# Designing a minibinder against proteasome assembly chaperone 4

The target is proteasome assembly chaperone 4 from Daphnia.

Target sequence: MSPIGIHQFSGKVLDKNVCFQALKLTDQLLLWIGMESDPSFKDFAVAMSTPYEKSPTTVKMLGDPSSLTSSTLASRLSKRCKKPVFVSFNISETNQELFTKIEERLLEEIMISPELF

Starting binder sequence: SEEPIAIMHGNGDEDPDELRDALAPLEELAGVRVRVFSVNVGDRRIHVIIFAQEDVTDEEIEAAEAEGEAEARR

Co-folded model of the target and the binder:
Amino acid sequence: MSPIGIHQFSGKVLDKNVCFQALKLTDQLLLWIGMESDPSFKDFAVAMSTPYEKSPTTVKMLGDPSSLTSSTLASRLSKRCKKPVFVSFNISETNQELFTKIEERLLEEIMISPELF
Amino acid sequence: SEEPIAIMHGNGDEDPDELRDALAPLEELAGVRVRVFSVNVGDRRIHVIIFAQEDVTDEEIEAAEAEGEAEARR
């Protein structure tokens, strides 16, 4: 039976306190990203990478179809981690700079503690 | 940490069944059991999401649901 790992961390990103929850499963990763003051779970997507496809396949399960934040991050992480990645990105009023900085903070955590992902 | 059950919380106006259905692909791929229910705290609705290994008993899931509800009400 596969244990479930959970890793919670937070950081200040462009004056916002951004919270992360990483759920590590045997061969999948789920990431929730949001604000502690409003822990929403409103947007949700999955991406899967294969060894011989350049682009991961993505599916959006919840949220505004025109919002690409969860899908974009899932695709990038699935490619990096070589496994299916589920992302729920729930920070309203995100612009490109904020999104980029949030991704950078997440990648930093993955680099520091890769065993938790 | 590694645990047989994980609990997440989220606010949302959505029907908890919609969130549960959105998580079904995770159940299939990871072989975990997923439970979703909602708690109203003041004027907010909080979803409690339980992720459990397949061999966790119903009694353990019920205890996790109670824990998740208590945390949501704090």
């Amino acid at each position: 039976m596969s244990p479930i790992g959970i890793h919670q961390f937070s950081g200040k990103v462009l004056d916002k306190n951004v919270c992360f929850q990483a759920l590590k499963l045997t061969d999948q990763l789920l990431l929730w990203i949001g604000m502690e003051s409003d822990p929403s779970f409103k947007d949700f997507a999955v991406a899967m990478s294969t060894p011989y496809e350049k682009s991961p396949t993505t599916v959006k399960m919840l949220g505004d179809p025109s919002s690409l934040t969860s899908s974009t991050l899932a695709s990038r992480l699935s490619k990096r981690c070589k496994k299916p990645v589920f992302v729920s990105f729930n920070i309203s009023e995100t612009n490109q700079e904020l999104f980029t900085k949030i991704e950078e903070r997440l990648l930093e955590e993955i680099m520091i503690s890769p065993e938790l992902f | 940490s590694e645990e047989p059950i994980a609990i997440m919380h989220g606010n949302g106006d959505e029907d908890p069944d919609e969130l549960r259905d959105a998580l079904a692909p995770l159940e299939e791929l990871a072989g975990v059991r997923v439970r979703v229910f909602s708690v109203n705290v003041g004027d907010r609705r909080i979803h409690v999401i339980i992720f459990a290994q397949e061999d966790v008993t119903d009694e353990e899931i019920e205890a996790a649901e109670a824990e998740g509800e208590a945390e949501a009400r704090r």

Every structure and outcome here reflects a computational prediction of the interface, and none is an experimental measurement.

## Strand 4 and the loop beyond it

The first candidate, R44I, ranks level with the starting design, which remains the incumbent, the best design so far. In the binder's strand 4, R44 forms a salt bridge with target D38, whereas isoleucine finds no lasting partner. The charge pair seems dispensable, perhaps because water competes well for both charged groups.

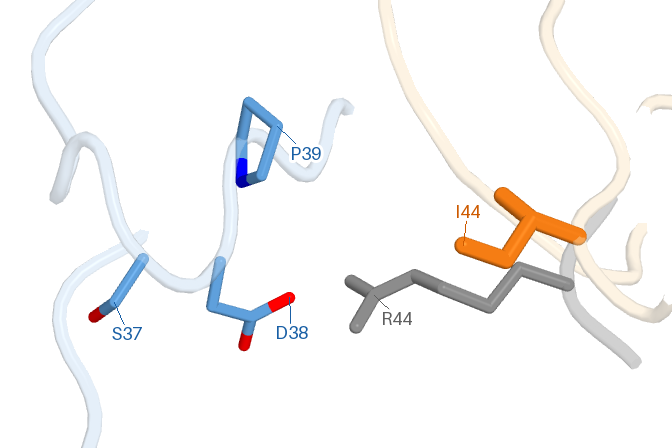
R44I near target S37, D38 and P39, with the old side chain in gray, the new one in orange and target residues in blue. Dashes in these pictures mark polar contacts in a single prediction; the text goes by what most predictions agree on, which may be fewer bonds.

Q53A outperforms the incumbent in silico and takes its place. The loop glutamine hydrogen-bonds to the backbone of target S2 and lies against S2, P3 and I4; alanine touches only S2. Elsewhere, binder E3 gains target I6 and binder A6 gains I4 and I6, while binder M8 and N11 lose some contacts. Removing the long side chain may let the binder's first strands settle closer to the target's N-terminal strand.

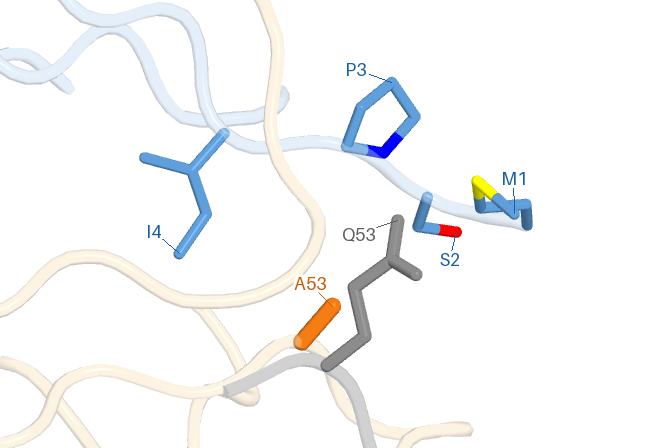
Q53A beside target M1, S2, P3 and I4.

## Helix 1 and strand 2

With L26V, the candidate is expected to be a stronger binder, so valine is carried forward. In helix 1, the leucine rests against target L25 and F86. Valine keeps F86 and trades L25 for target L30 and F44. Although valine is usually less comfortable in a helix, its compact shape plausibly fits this hydrophobic patch better.

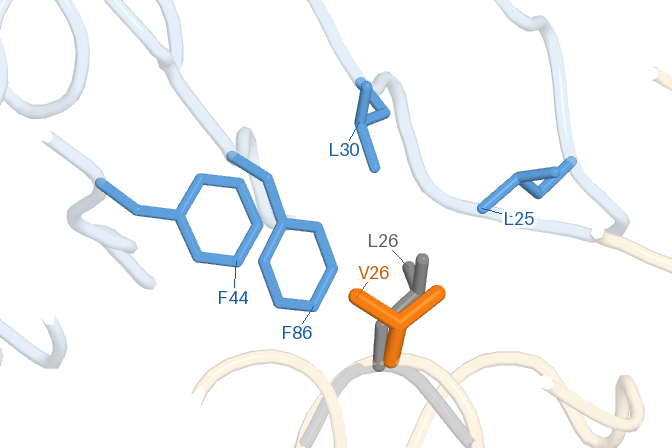
L26V among target L25, L30, F44 and F86.

N11G ranks far lower than the incumbent and is discarded. The asparagine in strand 2 lies against target P39 and hydrogen-bonds to its backbone through both main chain and side chain. Glycine keeps the main-chain bond and adds one to target F41, but the side-chain interactions vanish, and binder L23 loses touch with F41. Backbone pairing alone appears insufficient here, and glycine's flexibility may add to the cost.

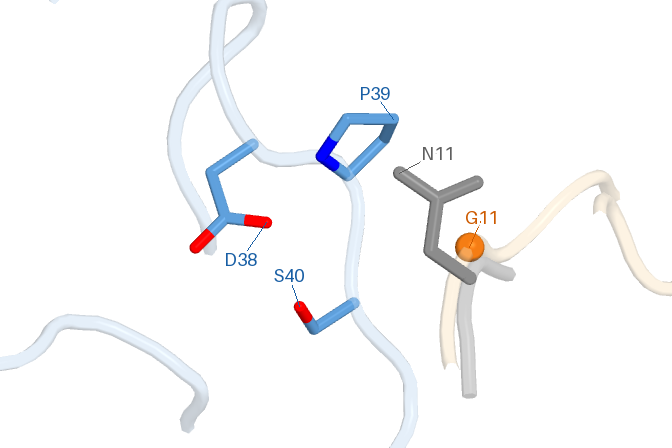
N11G next to target D38, P39 and S40.

The substitution P25N underperforms in silico. Proline and asparagine both meet target M61 from helix 1, but the neighboring binder A22 loses target L62, and new contacts with target Q28 and M1 do not compensate. A likely explanation is that a polar amide makes a poor partner for the nonpolar methionine. Proline stays.

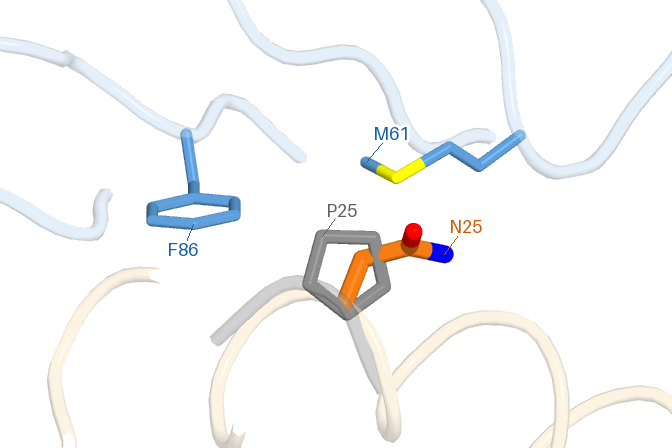
P25N with target M61 and F86.

L19W is expected to be a weaker binder than the incumbent. At this helix position, leucine and tryptophan both lean on target F41, and the only addition is a distant contact between binder A30 and target Q28. The contacts do not explain the drop, though the bulky indole may be hard to accommodate. Leucine is retained.

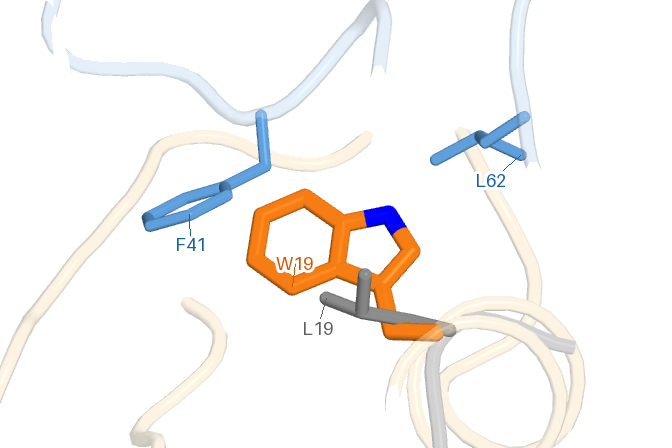
L19W near target F41 and L62.

G10V ranks higher, and the incumbent now carries G10V/L26V/Q53A. The glycine in strand 2 only grazes target P39, S40 and F41, while valine sits firmly against S40 and F41. Binder M8 shifts from target L23 to F41, binder N11 gains a hydrogen bond to target D38, and binder E18 loses target L62. Valine favors strand geometry and supplies nonpolar surface, so it probably both steadies the strand and helps cover the F41 ring.

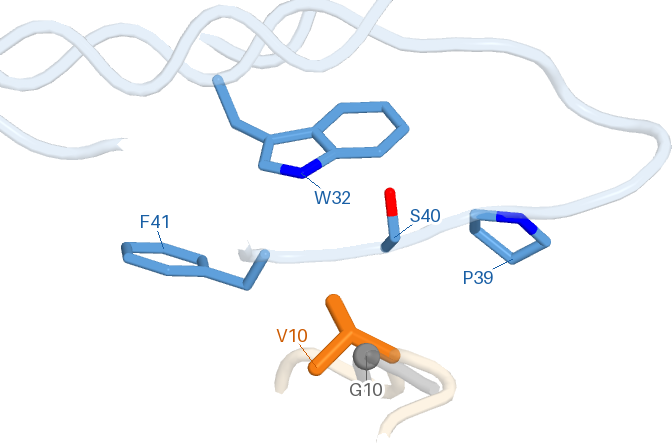
G10V with target W32, P39, S40 and F41.

P25M leaves the ranking essentially unchanged and is not adopted. Methionine preserves the proline's contact with target M61 and also reaches F86, while binder L29 picks up target V46. Taken with the asparagine result, this suggests that position 25 prefers a nonpolar side chain but gains little from extra reach.

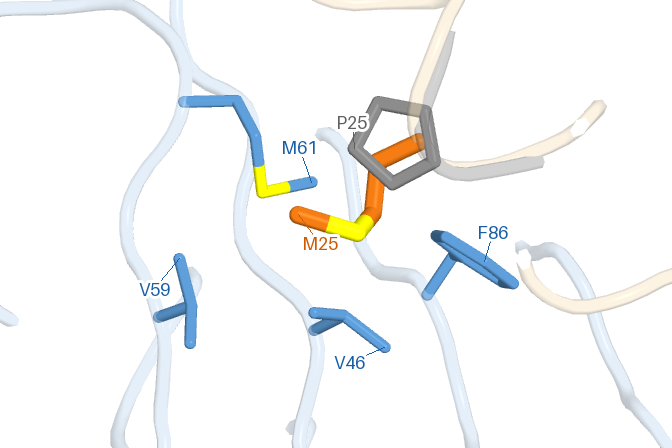
P25M among target V46, V59, M61 and F86.

E14H performs on a par with the incumbent in silico, so glutamate remains. This loop residue only brushes target F41 and K42, whereas histidine rests against K42. Nearby, contact with target S40 passes from binder V10 to N11, which also hydrogen-bonds to it. These rearrangements may simply offset one another.

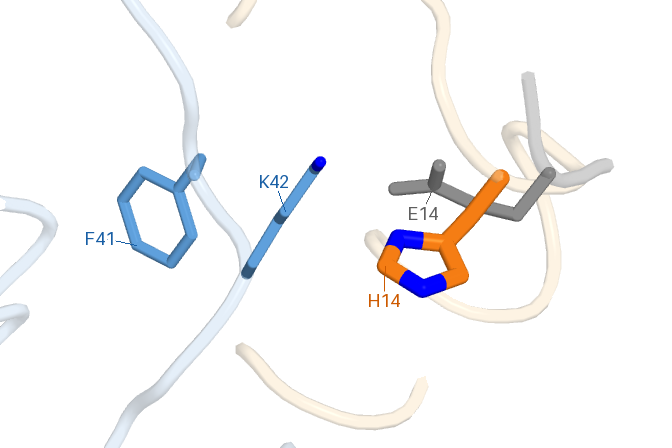
E14H beside target F41 and K42.

## The N-terminal strands

The candidate bearing S1W ranks lower and is set aside. Serine, at the start of strand 1, makes a main-chain hydrogen bond with target I6; tryptophan holds no consistent contact. Binder E3 and A6 also lose I6, and A6 loses target L23. Even a bond made by the backbone can depend on the side chain, and the large ring may disturb how the strands pair.

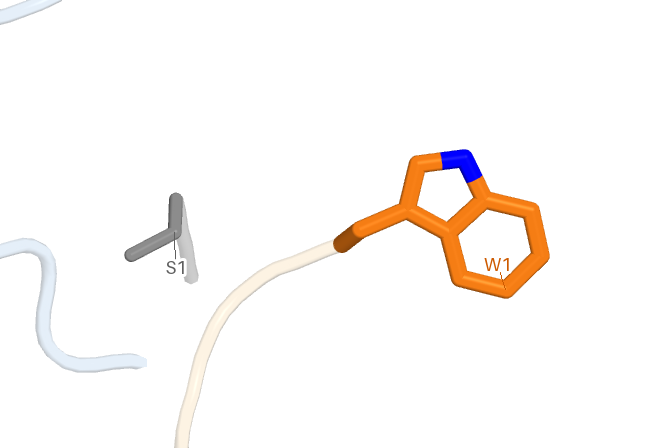
S1W, with the old binder laid onto the new pose and no target residue close enough to draw.

H9L is expected to bind about as well as the incumbent, which stays in place. Histidine and leucine alike make only glancing contact with target P39. Side chains alternate between the faces of a strand, so with binder M8 and V10 engaging the target, position 9 probably points away, where added hydrophobicity has little to offer.

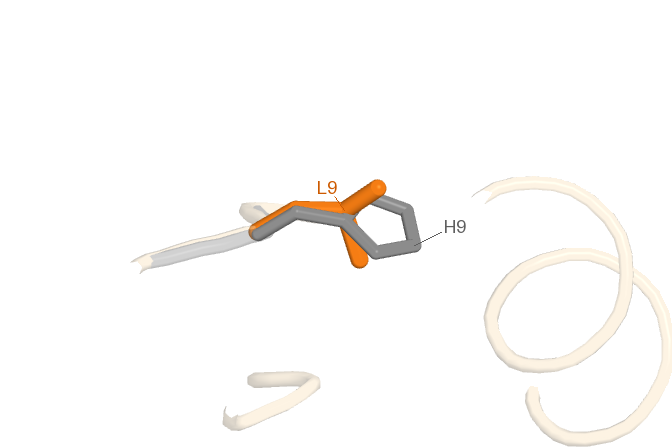
H9L, with no target residue close enough to draw.

For E3G, the ranking again holds steady, and the substitution is not kept. Glycine preserves the main-chain hydrogen bond from strand 1 to target I4 but gives up the glutamate's contact with I6. Strand 2 reshuffles, gaining contacts with target Q21 and W32 while shedding others with L23, S40 and F41. Position 3 appears to contribute mainly through its backbone.

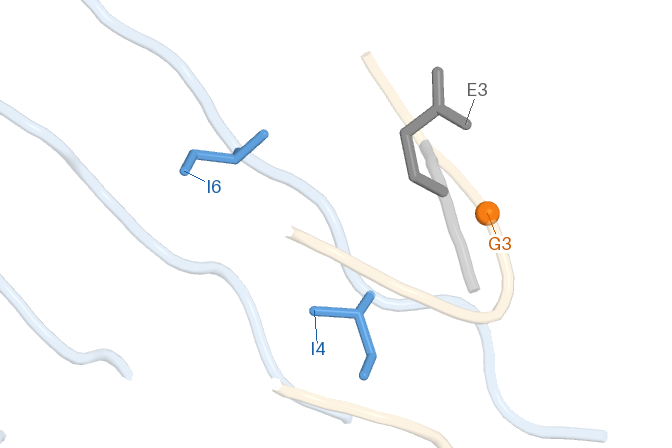
E3G alongside target I4 and I6.

## The target-facing side of helix 1

L23I neither outperforms nor underperforms in silico. Both isomers contact target F41 and F44, although with isoleucine the adjacent binder A22 loses target M61. These aromatic rings seem to accept either branching pattern in an aliphatic side chain of this size. The incumbent keeps its leucine.

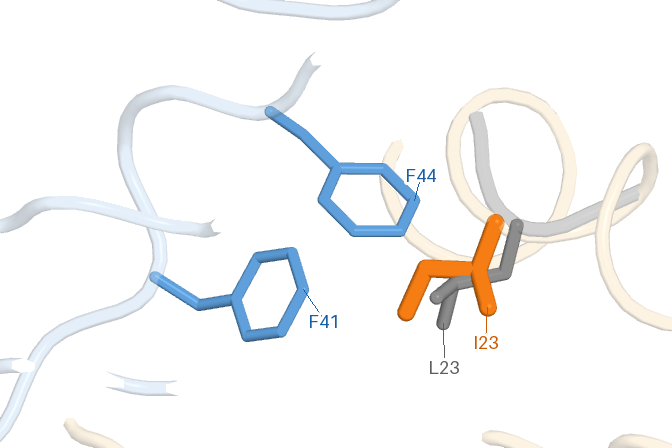
L23I with target F41 and F44.

A30L is expected to be a much weaker binder and is rejected. The alanine in helix 1 nestles against target L25. With leucine, the prediction yields no trustworthy arrangement of the complex, so there are no new contacts to interpret. One reasonable inference is that the space fits a methyl group and little more.

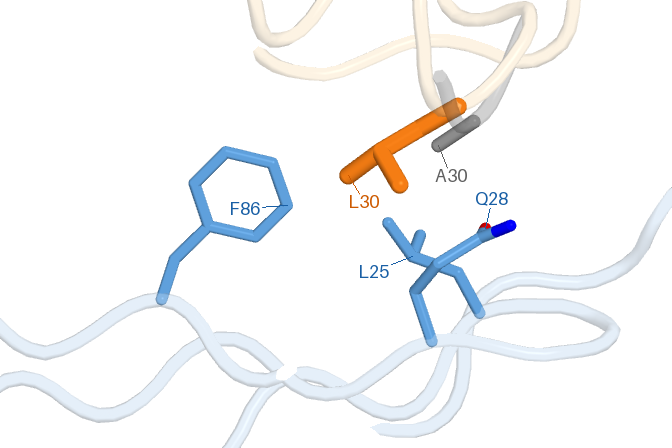
A30L near target L25, Q28 and F86.

L29M ranks about even with the incumbent, so leucine is retained. Both residues hydrogen-bond through their backbone to target Q28 and touch M48 and F86. Methionine extends to target V46 and P84 as well, while binder D55 loses target M1. The wider reach brings no net benefit, possibly because a flexible chain costs more to hold still.

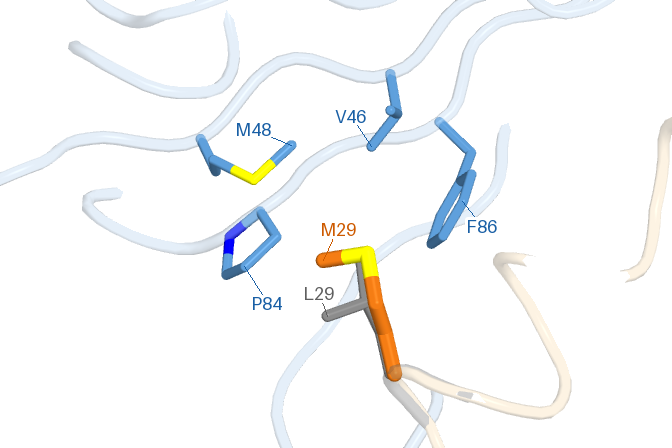
L29M among target V46, M48, P84 and F86.

## Back at the N terminus

The charge reversal E2K makes no appreciable difference to the ranking and is left out. In strand 1, glutamate and lysine each lie against target P3. Proline offers no charge to pair with, so the contact probably relies on the aliphatic stem that both side chains share.

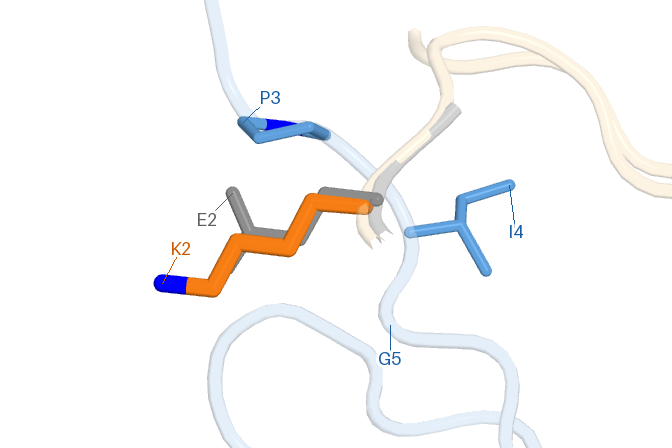
E2K beside target P3, I4 and G5.

I5T matches the incumbent in silico without displacing it. The isoleucine in strand 2 only skims target I6, and threonine is similarly marginal near I4 and I6. Both are branched at the beta carbon and suit a strand, which may matter more than polarity at such a peripheral site.

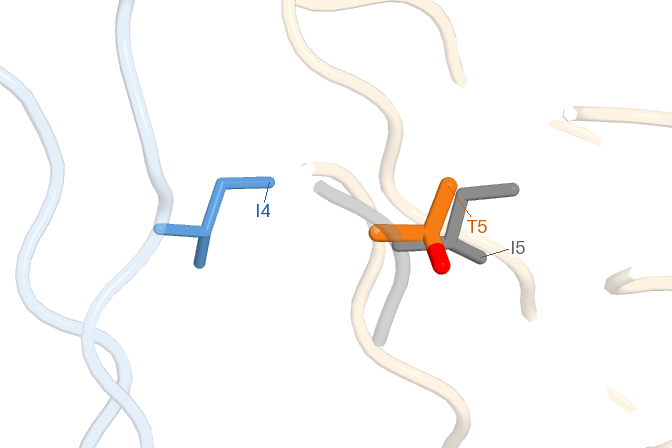
I5T near target I4.

## The whole interface

The best design overall carries G10V/L26V/Q53A. It ranks far higher than the starting design, and its interface is predicted with confidence.

Final binder sequence: SEEPIAIMHVNGDEDPDELRDALAPVEELAGVRVRVFSVNVGDRRIHVIIFAAEDVTDEEIEAAEAEGEAEARR

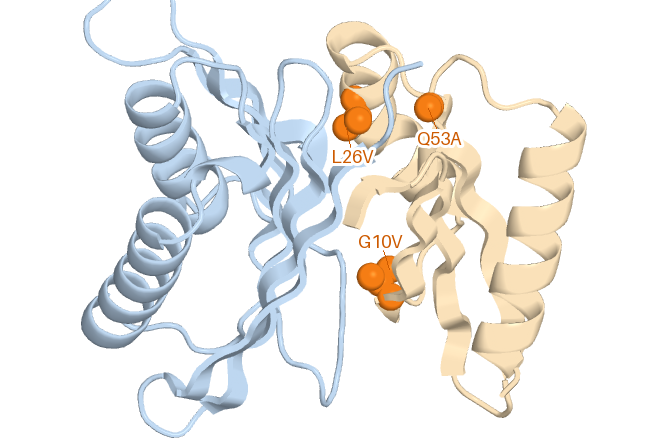
The final complex, with the target in pale blue, the binder in pale orange and side chains that differ from the start as orange spheres.

The predictions favor a binder that covers the target's hydrophobic surface with closely fitting, modestly sized side chains. Target F41 is surrounded by binder M8, V10, L19, L23 and I49, with valine preferred to glycine at 10, leucine preferred to tryptophan at 19, and leucine or isoleucine acceptable at 23. Binder F51, never varied, covers target L23 and L30. Along the helix, the patch formed by target L30, F44 and F86 favors valine over leucine at binder position 26. Positions 25 and 29, facing target M61 and M48 respectively, suit nonpolar residues, though methionine adds nothing at either.

Polar anchoring comes from binder N11, against target D38 and P39, and from main-chain pairing of binder positions 1 and 3 with target I6 and I4. The predictions favor keeping that asparagine, along with small residues at 1, 30 and 53. Positions 2, 3, 5, 9, 14 and 44 tolerate the substitutions tried, even the loss of a salt bridge. The choices to avoid, as modelled, are above all glycine at 11 and leucine at 30, followed by tryptophan at 1 or 19 and asparagine at 25.